Fitting a nanobody to the surface of ChaB

A surface that mixes oily and charged side chains poses a double problem: a binder must cover the hydrophobic groups while leaving each charge with a partner or with access to water. The site considered here, on the archaeal cation transport regulator ChaB, is such a surface, with aromatic rings and prolines set among acidic and basic residues. All structures and effects on binding described here are computed rather than measured, and may be mistaken.

The target sequence is: MPWNSTEDLPEDIRTNLPSKAQEIFLNAFNSAWTGPCKDKASERDPCAFQRAWDAVKNLYRQEGDNWVSKDSITACPVSYS

The starting nanobody sequence is: QVQLVESGGGLVQAGGSLRLSCAASRRSISSYSMAWFRQAPGKEREFVAKIRKRGGSTTYGDSVKGRFTISRDKGKNTVYLQMDSLKPEDTAVYYCAASSLNFESNYLYIFDYWGQGTQVTVSS

In silico complex, binder last:
């Protein structure tokens, strides 16, 4: 079932992901649930969760209990601000 | 990306036993917390059992405690669900799931990899 906002996400996700990663999770879940996962019957939610986590992992990685943006890990002081 | 394939489902009489297998490929199951979920028609997918990647500790849903046992064989890269004293209420599609995430809960949304499921039907 799609969620309307990040405030509707399960508590584990809201408390453990950074705000930007929560938006990525939400948007990827809803997009998958209404698109590629829509005809999956009982697999619809698991299909959408898998795609949502894949989307988050494309941009973030776990370091222990923290989620760190891959851009911030590769960010170097030489970038011109 | 771990891939999961369940097998061992079928028809069994009440009071009987059945063992499900979840064969994993592309990645070692030792990198994941592994779980079984089930879904009966018209119901939400329900947690059954989990074995944690570290230490191998196990957790069970209240409706299956004492009857079901989750185990793993790292050499065969396979997770098992031994189901004893089966009841008609255990009739469902059983799904193997894996979590690469560092969450402690047993909620469905922490599992990022899933198998296709295997049907278990328990006749009275």
């Amino acid at each position: 079932m799609p969620w309307n906002s990040t405030e509707d996400l399960p508590e584990d996700i809201r408390t453990n992901l950074p705000s930007k990663a929560q938006e990525i999770f939400l948007n990827a879940f809803n997009s998958a649930w209404t698109g590629p996962c829509k005809d999956k019957a009982s697999e619809r939610d698991p299909c959408a969760f898998q795609r949502a986590w894949d989307a988050v992992k494309n941009l973030y990685r776990q370091e222990g209990d923290n989620w760190v943006s891959k851009d911030s890990i590769t960010a170097c002081p030489v970038s011109y601000s | 990306q771990v891939q999961l394939v369940e097998s061992g489902g079928g028809l069994v009489q009440a009071g009987g036993s059945l063992r499900l297998s979840c064969a994993a490929s592309r990645r070692s199951i030792s990198s994941y917390s592994m779980a079984w979920f089930r879904q009966a028609p018209g119901k939400e997918r329900e947690f059954v059992a989990k074995i944690r990647k570290r230490g191998g500790s196990t957790t069970y849903g209240d409706s299956v405690k004492g009857r079901f046992t989750i185990s793993r064989d790292k050499g065969k890269n396979t997770v098992y669900l031994q189901m004893d004293s089966l009841k008609p209420e255990d009739t469902a599609v059983y799904y193997c799931a894996a979590s690469s995430l560092n969450f402690e809960s047993n909620y469905l949304y922490i599992f990022d990899y899933w198998g296709q499921g295997t049907q278990v039907t328990v006749s009275s």

Residues are numbered sequentially along each chain, without an antibody numbering scheme. Each trial makes an edit to the template, the best nanobody so far, and is judged against it. CDR1, CDR2 and CDR3 are the nanobody's variable loops.

The first trial makes the edit Phe103→Ile in CDR3. The starting design cannot be placed reliably on ChaB, so the phenylalanine has no known partners. The edit is predicted to leave binding about the same. The variant's placement is just as uncertain, leaving no contacts to interpret, and the template stays as it is.

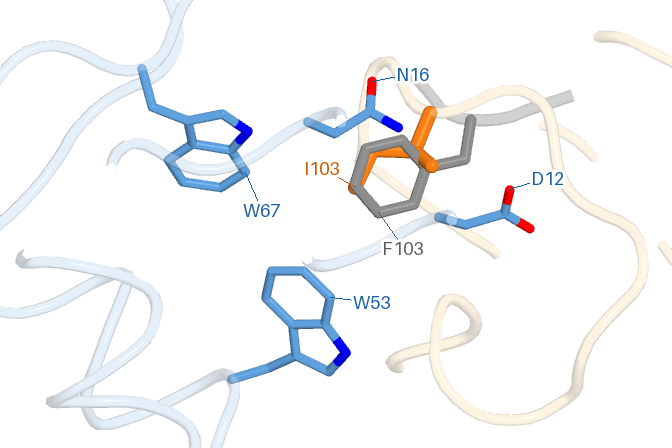
Phe103→Ile near target Asp12, Asn16, Trp53 and Trp67, with the old side chain in gray, the new one in orange and target residues in blue. Each close-up shows one of several predicted models, with close polar atoms joined by dashes; the discussion ignores those that don't recur across predictions.

Trial 2 tests Tyr113→Thr at the end of CDR3, where the old residue again has no assignable contacts. This edit is predicted to boost binding. The nanobody now takes a defined position, with Thr113 hydrogen-bonding to target Lys57. A short side chain bearing a hydroxyl may fit beside that lysine more easily than a long aromatic one. Thr113 joins the template.

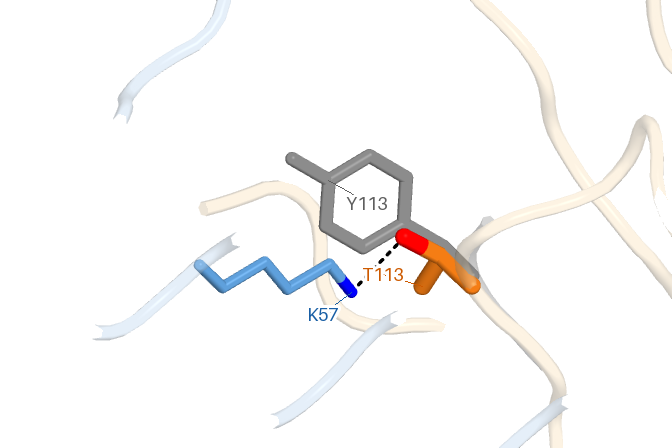
Tyr113→Thr beside target Lys57, with the old binder laid onto the new pose.

In trial 3 the edit is Tyr109→Pro. This CDR3 tyrosine rests against target Pro10, Ile13 and Phe49, and its backbone hydrogen-bonds to target Trp53. The change is predicted to be very harmful. No dependable complex emerges, plausibly because proline both removes a broad ring from a hydrophobic patch and restricts the loop's backbone.

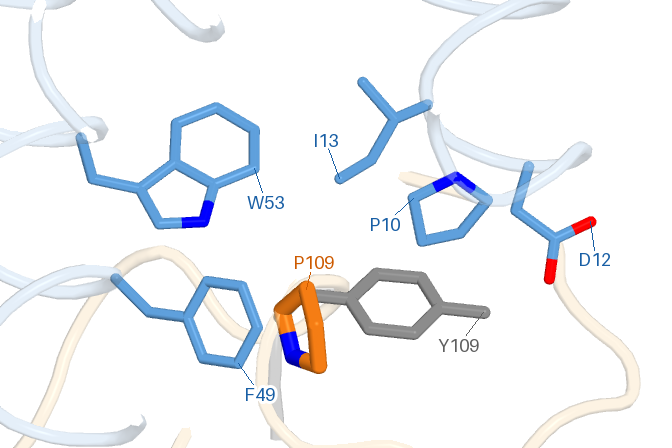
Tyr109→Pro among target Pro10, Asp12, Ile13, Phe49 and Trp53.

Trial 4 moves to CDR2 with Arg54→His, replacing an arginine that forms a salt bridge with target Asp65. The edit is predicted to be harmless, though no improvement. His54 only grazes Asp65, while in the binder's framework Gln39 gains a hydrogen bond and Arg45 a salt bridge, both with target Glu43. These gains may offset the loss. The template keeps Arg54.

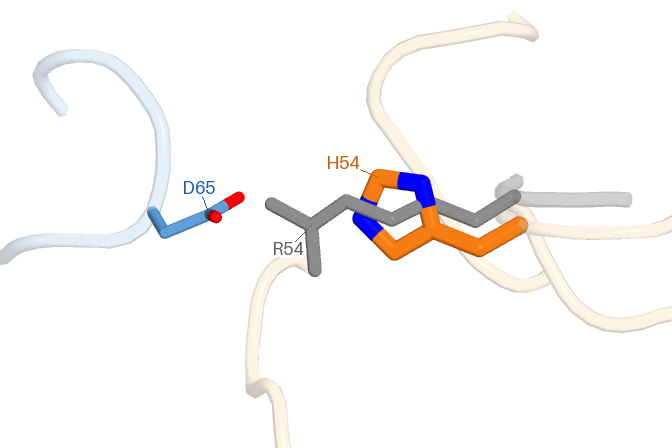
Arg54→His next to target Asp65.

Trial 5, Tyr109→Val, replaces the ring that lies on target Pro10, Ile13 and Phe49 with a small branched side chain. It is predicted to diminish binding, and the nanobody's position becomes uncertain. Valine is hydrophobic and lacks proline's backbone constraint, which suggests that losing the tyrosine side chain is costly in itself.

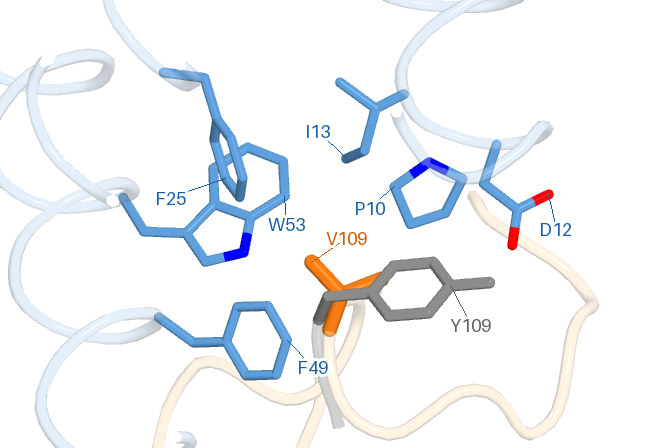
Tyr109→Val with target Pro10, Ile13, Phe25, Phe49 and Trp53.

Trial 6 introduces Leu101→Trp in CDR3, where the leucine touches target Asn16 and Trp53. The edit is predicted to boost binding greatly. Trp101 keeps those partners, reaches target Ile13, Leu17, Asp65 and Trp67, and hydrogen-bonds to the backbone of Asp65. The indole probably fills space that leucine leaves empty, and its ring NH offers a donor that leucine lacks. Nearby, binder Phe103 gains contact with target Asp12 and Asn16, and binder Tyr109 meets Asp12 as Ile110 draws away from it. Trp101 is carried forward.

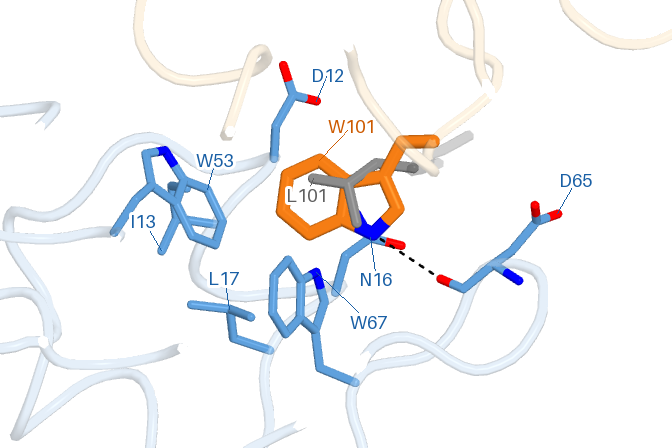
Leu101→Trp among target Ile13, Asn16, Leu17, Trp53, Asp65 and Trp67.

Trial 7 makes Lys53→His in CDR2, at a lysine that is salt-bridged to target Asp65. This is predicted to be very harmful. His53 scarcely reaches the aspartate, and binder Trp101 loses both its packing and its hydrogen bond there, although binder Gln39 gains contact with target Glu43. Histidine is shorter than lysine and mostly uncharged, so it likely fails to hold this target loop near Trp101. The same substitution can thus fare quite differently at neighbouring positions.

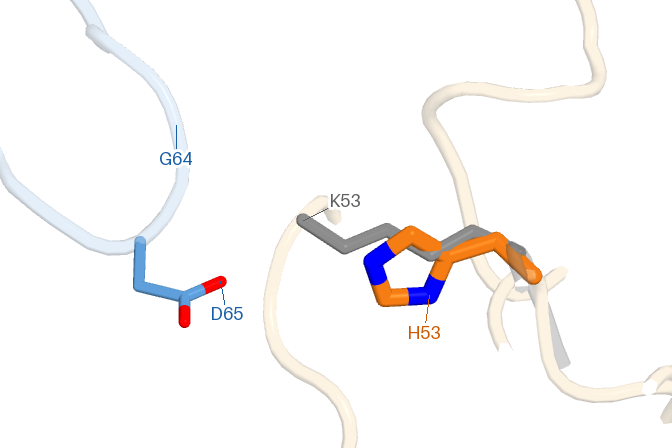
Lys53→His beside target Gly64 and Asp65.

Trial 8 applies Tyr109→Pro to the current template. Here the tyrosine touches and hydrogen-bonds to target Asp12, in addition to its contacts with Pro10, Ile13, Phe49 and Trp53. The edit is predicted to diminish binding sharply. The complex is again poorly defined, suggesting that Trp101 cannot make up for what the tyrosine supplies.

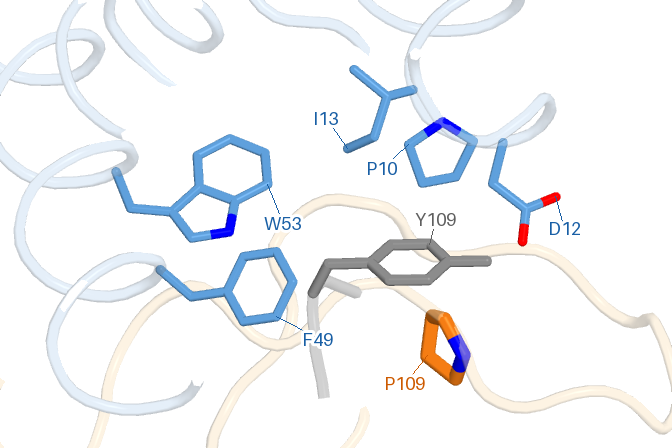
Tyr109→Pro near target Pro10, Asp12, Ile13, Phe49 and Trp53, with the variant laid onto the earlier design's pose.

In trial 9, Leu108→Phe enlarges a CDR3 residue that sits against target Pro46 and Phe49. The predicted effect is very harmful. Phe108 keeps both partners and adds target Asp45, and the framework gains polar links to target Glu43 while losing one to Ser42. However, binder Trp101 loses its packing against target Ile13 and Asp65. The larger ring may shift the whole nanobody, gaining local contact at the expense of a better fit elsewhere.

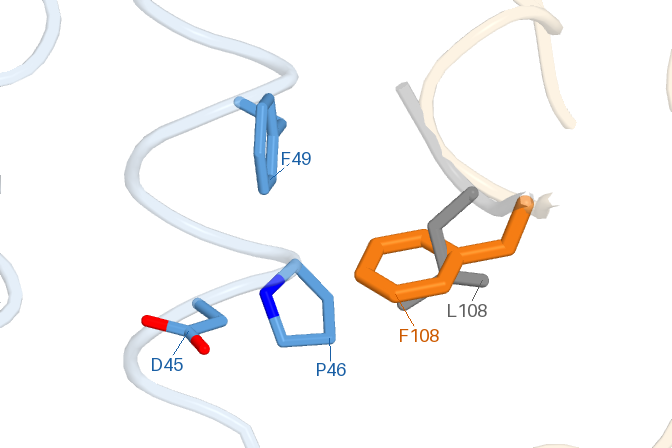
Leu108→Phe with target Asp45, Pro46 and Phe49.

Trial 10 tests Tyr107→Trp, at a CDR3 residue that only brushes target Asp12. Binding is predicted to diminish greatly, and the variant has no reliable placement. So slight an original contact does not explain this, though the tyrosine may help shape the loop.

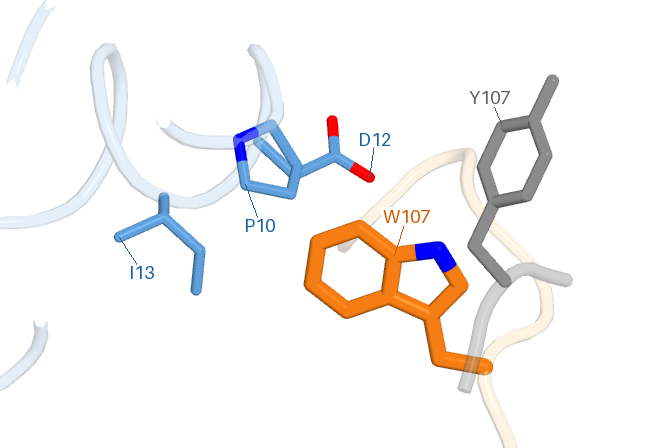
Tyr107→Trp near target Pro10, Asp12 and Ile13.

The edit in trial 11 is Asp112→Trp. This CDR3 aspartate nestles against target Trp53, Lys57 and Trp67, holds Lys57 through a salt bridge and a backbone hydrogen bond, and hydrogen-bonds to target Gln62. Replacing it is predicted to be very harmful. The nanobody can no longer be positioned with confidence, probably because tryptophan removes the lysine's charge partner and forces bulk into a tight space.

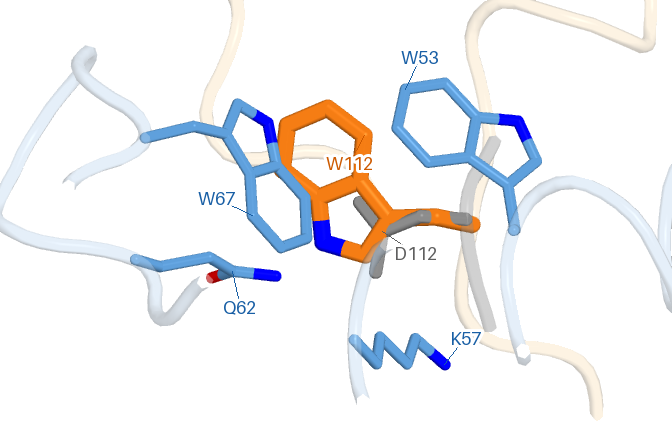
Asp112→Trp among target Trp53, Lys57, Gln62 and Trp67.

Trial 12 makes Phe111→Trp in CDR3, where the phenylalanine has only glancing contact with target Trp53. The edit is predicted to diminish binding severely. Trp111 is no more engaged with the target, and binder Trp101 loses its packing against target Asp65. The cost is probably indirect, with the larger ring disturbing how the loop sits.

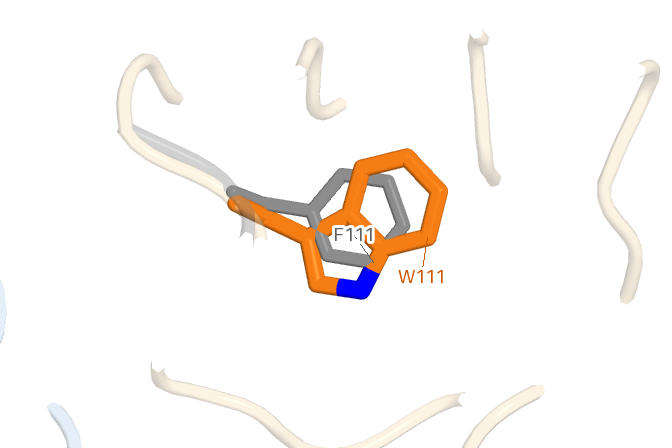
Phe111→Trp, with no target residue close enough to be drawn.

In trial 13, Ile110→Thr puts a smaller, polar side chain at a CDR3 position that barely reaches target Asp12. It is predicted to be highly harmful. Thr110 stays at the fringe of Asp12, but binder Trp101 loses packing against target Asp65, and binder Asp112 loses its hydrogen bond to target Gln62. The isoleucine's hydrophobic bulk may brace the loop that presents those residues.

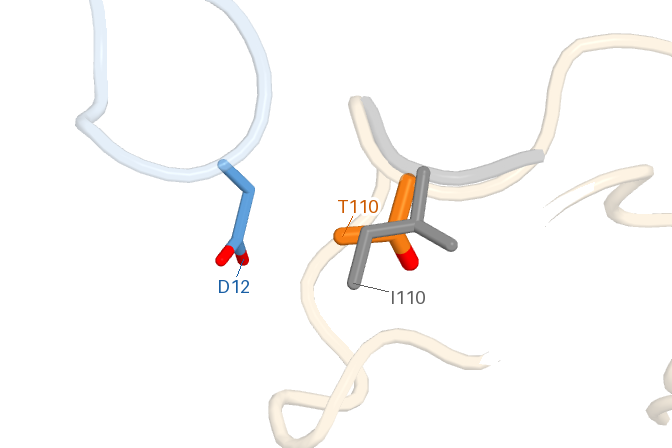
Ile110→Thr beside target Asp12.

Trial 14 tests Tyr109→Arg, placing a positive charge where the tyrosine hydrogen-bonds to target Asp12 and covers Pro10, Ile13 and Phe49. This is predicted to diminish binding greatly, and no trustworthy arrangement results. Arginine could in principle pair with the aspartate, but its flexible, charged side chain is probably a poor cover for the hydrophobic residues around it.

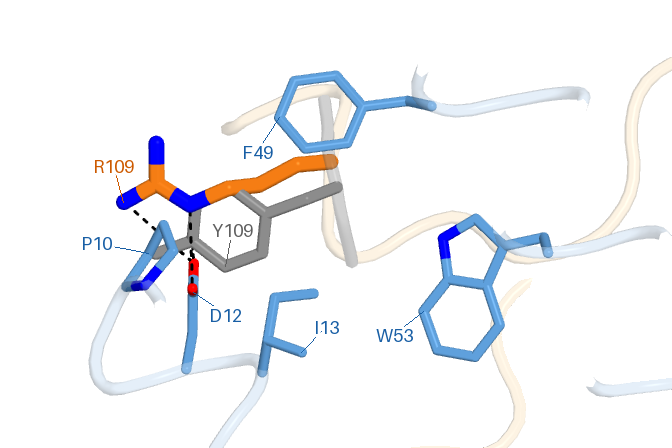
Tyr109→Arg with target Pro10, Asp12, Ile13, Phe49 and Trp53.

Trial 15, Tyr109→Ile, offers the same target patch a purely hydrophobic side chain larger than valine. The edit is predicted to be very harmful, and the placement is again unresolved. With proline, valine, arginine and isoleucine all falling short, the likely requirement is the reach and flat face of the tyrosine ring.

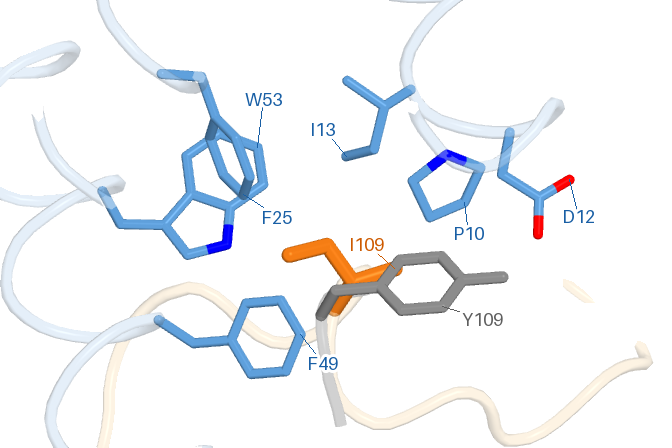
Tyr109→Ile near target Pro10, Ile13, Phe25, Phe49 and Trp53, with the variant laid onto the earlier design's pose.

Trial 16 makes Phe103→Leu, at a ring that now lies against target Asp12 and Asn16. The change is predicted to be very helpful. Leu103 touches only Asp12, but binder Ser100 gains a hydrogen bond to target Trp67, and binder Ile110 returns to Asp12, while binder Tyr109 gives up its hydrogen bond to that residue. The smaller side chain may let CDR3 settle more closely. Isoleucine here made little difference in trial 1, but on another template, so either side-chain shape or context could explain the contrast. Leu103 enters the template.

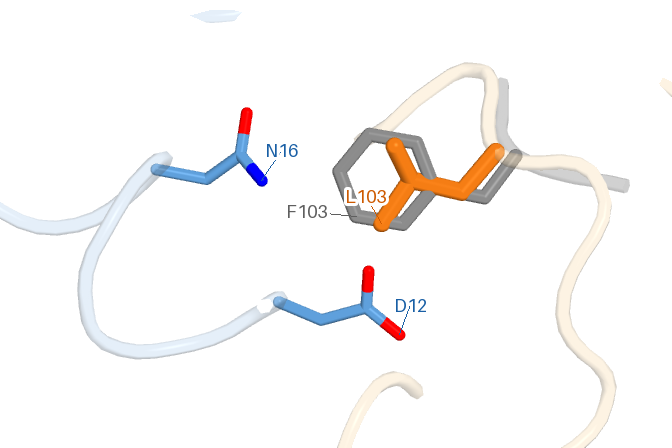
Phe103→Leu next to target Asp12 and Asn16.

In trial 17, Asp112→Glu lengthens the acid that lies against target Trp53, Lys57 and Trp67 and pairs with the lysine's charge. The edit is predicted to be harmless, with binding about unchanged. Glu112 keeps both tryptophan contacts and the backbone hydrogen bond to Lys57, but trades the salt bridge and packing with that lysine for a hydrogen bond to target Gln62. The exchange appears roughly even, so the salt bridge itself may be dispensable. The template retains Asp112.

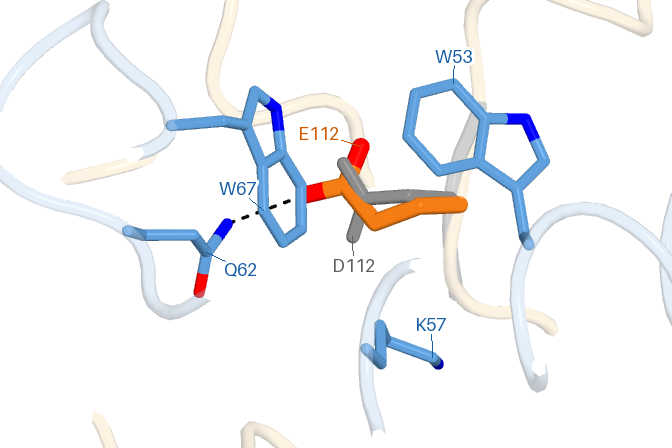
Asp112→Glu among target Trp53, Lys57, Gln62 and Trp67.

The best design overall is the one from trial 16, carrying Leu101→Trp + Phe103→Leu + Tyr113→Thr. It is predicted to bind far better than the starting nanobody, and its interface is modelled with confidence.

Its sequence is: QVQLVESGGGLVQAGGSLRLSCAASRRSISSYSMAWFRQAPGKEREFVAKIRKRGGSTTYGDSVKGRFTISRDKGKNTVYLQMDSLKPEDTAVYYCAASSWNLESNYLYIFDTWGQGTQVTVSS

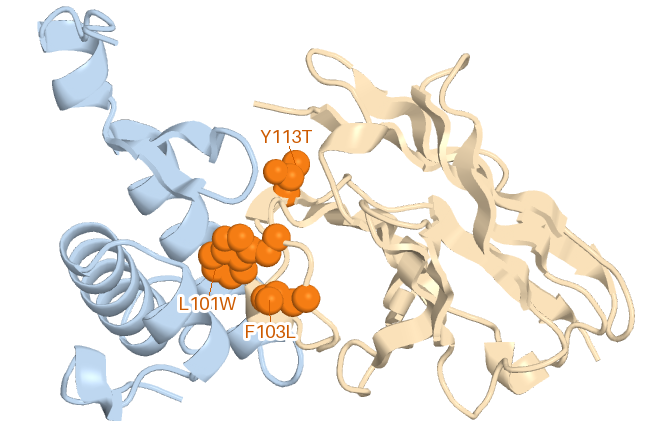
The whole final complex, with ChaB in pale blue, the nanobody in pale orange and the side chains that differ from the start as orange spheres.

For this target, the predictions favor an interface carried by CDR3, with aromatic side chains at binder positions 101 and 109. Tryptophan at 101 spans target Ile13, Asn16, Leu17, Trp53 and Trp67 and hydrogen-bonds to the backbone of Asp65, while tyrosine at 109 covers target Pro10, Ile13 and Phe49. Around them, more modest side chains are preferred: leucine at 103 and 108, and an acid at 112 with threonine at 113 facing target Lys57. In CDR2, the predictions favor keeping Lys53 opposite target Asp65, whereas position 54 tolerates histidine.

The edits to avoid, on these predictions, are nonaromatic replacements at binder position 109, histidine at 53, and added bulk at 107, 108, 111 or 112. Binder Tyr107, Ile110 and Phe111 are best kept even where they hardly meet the target, probably because they support the loop that holds the main contacts in place.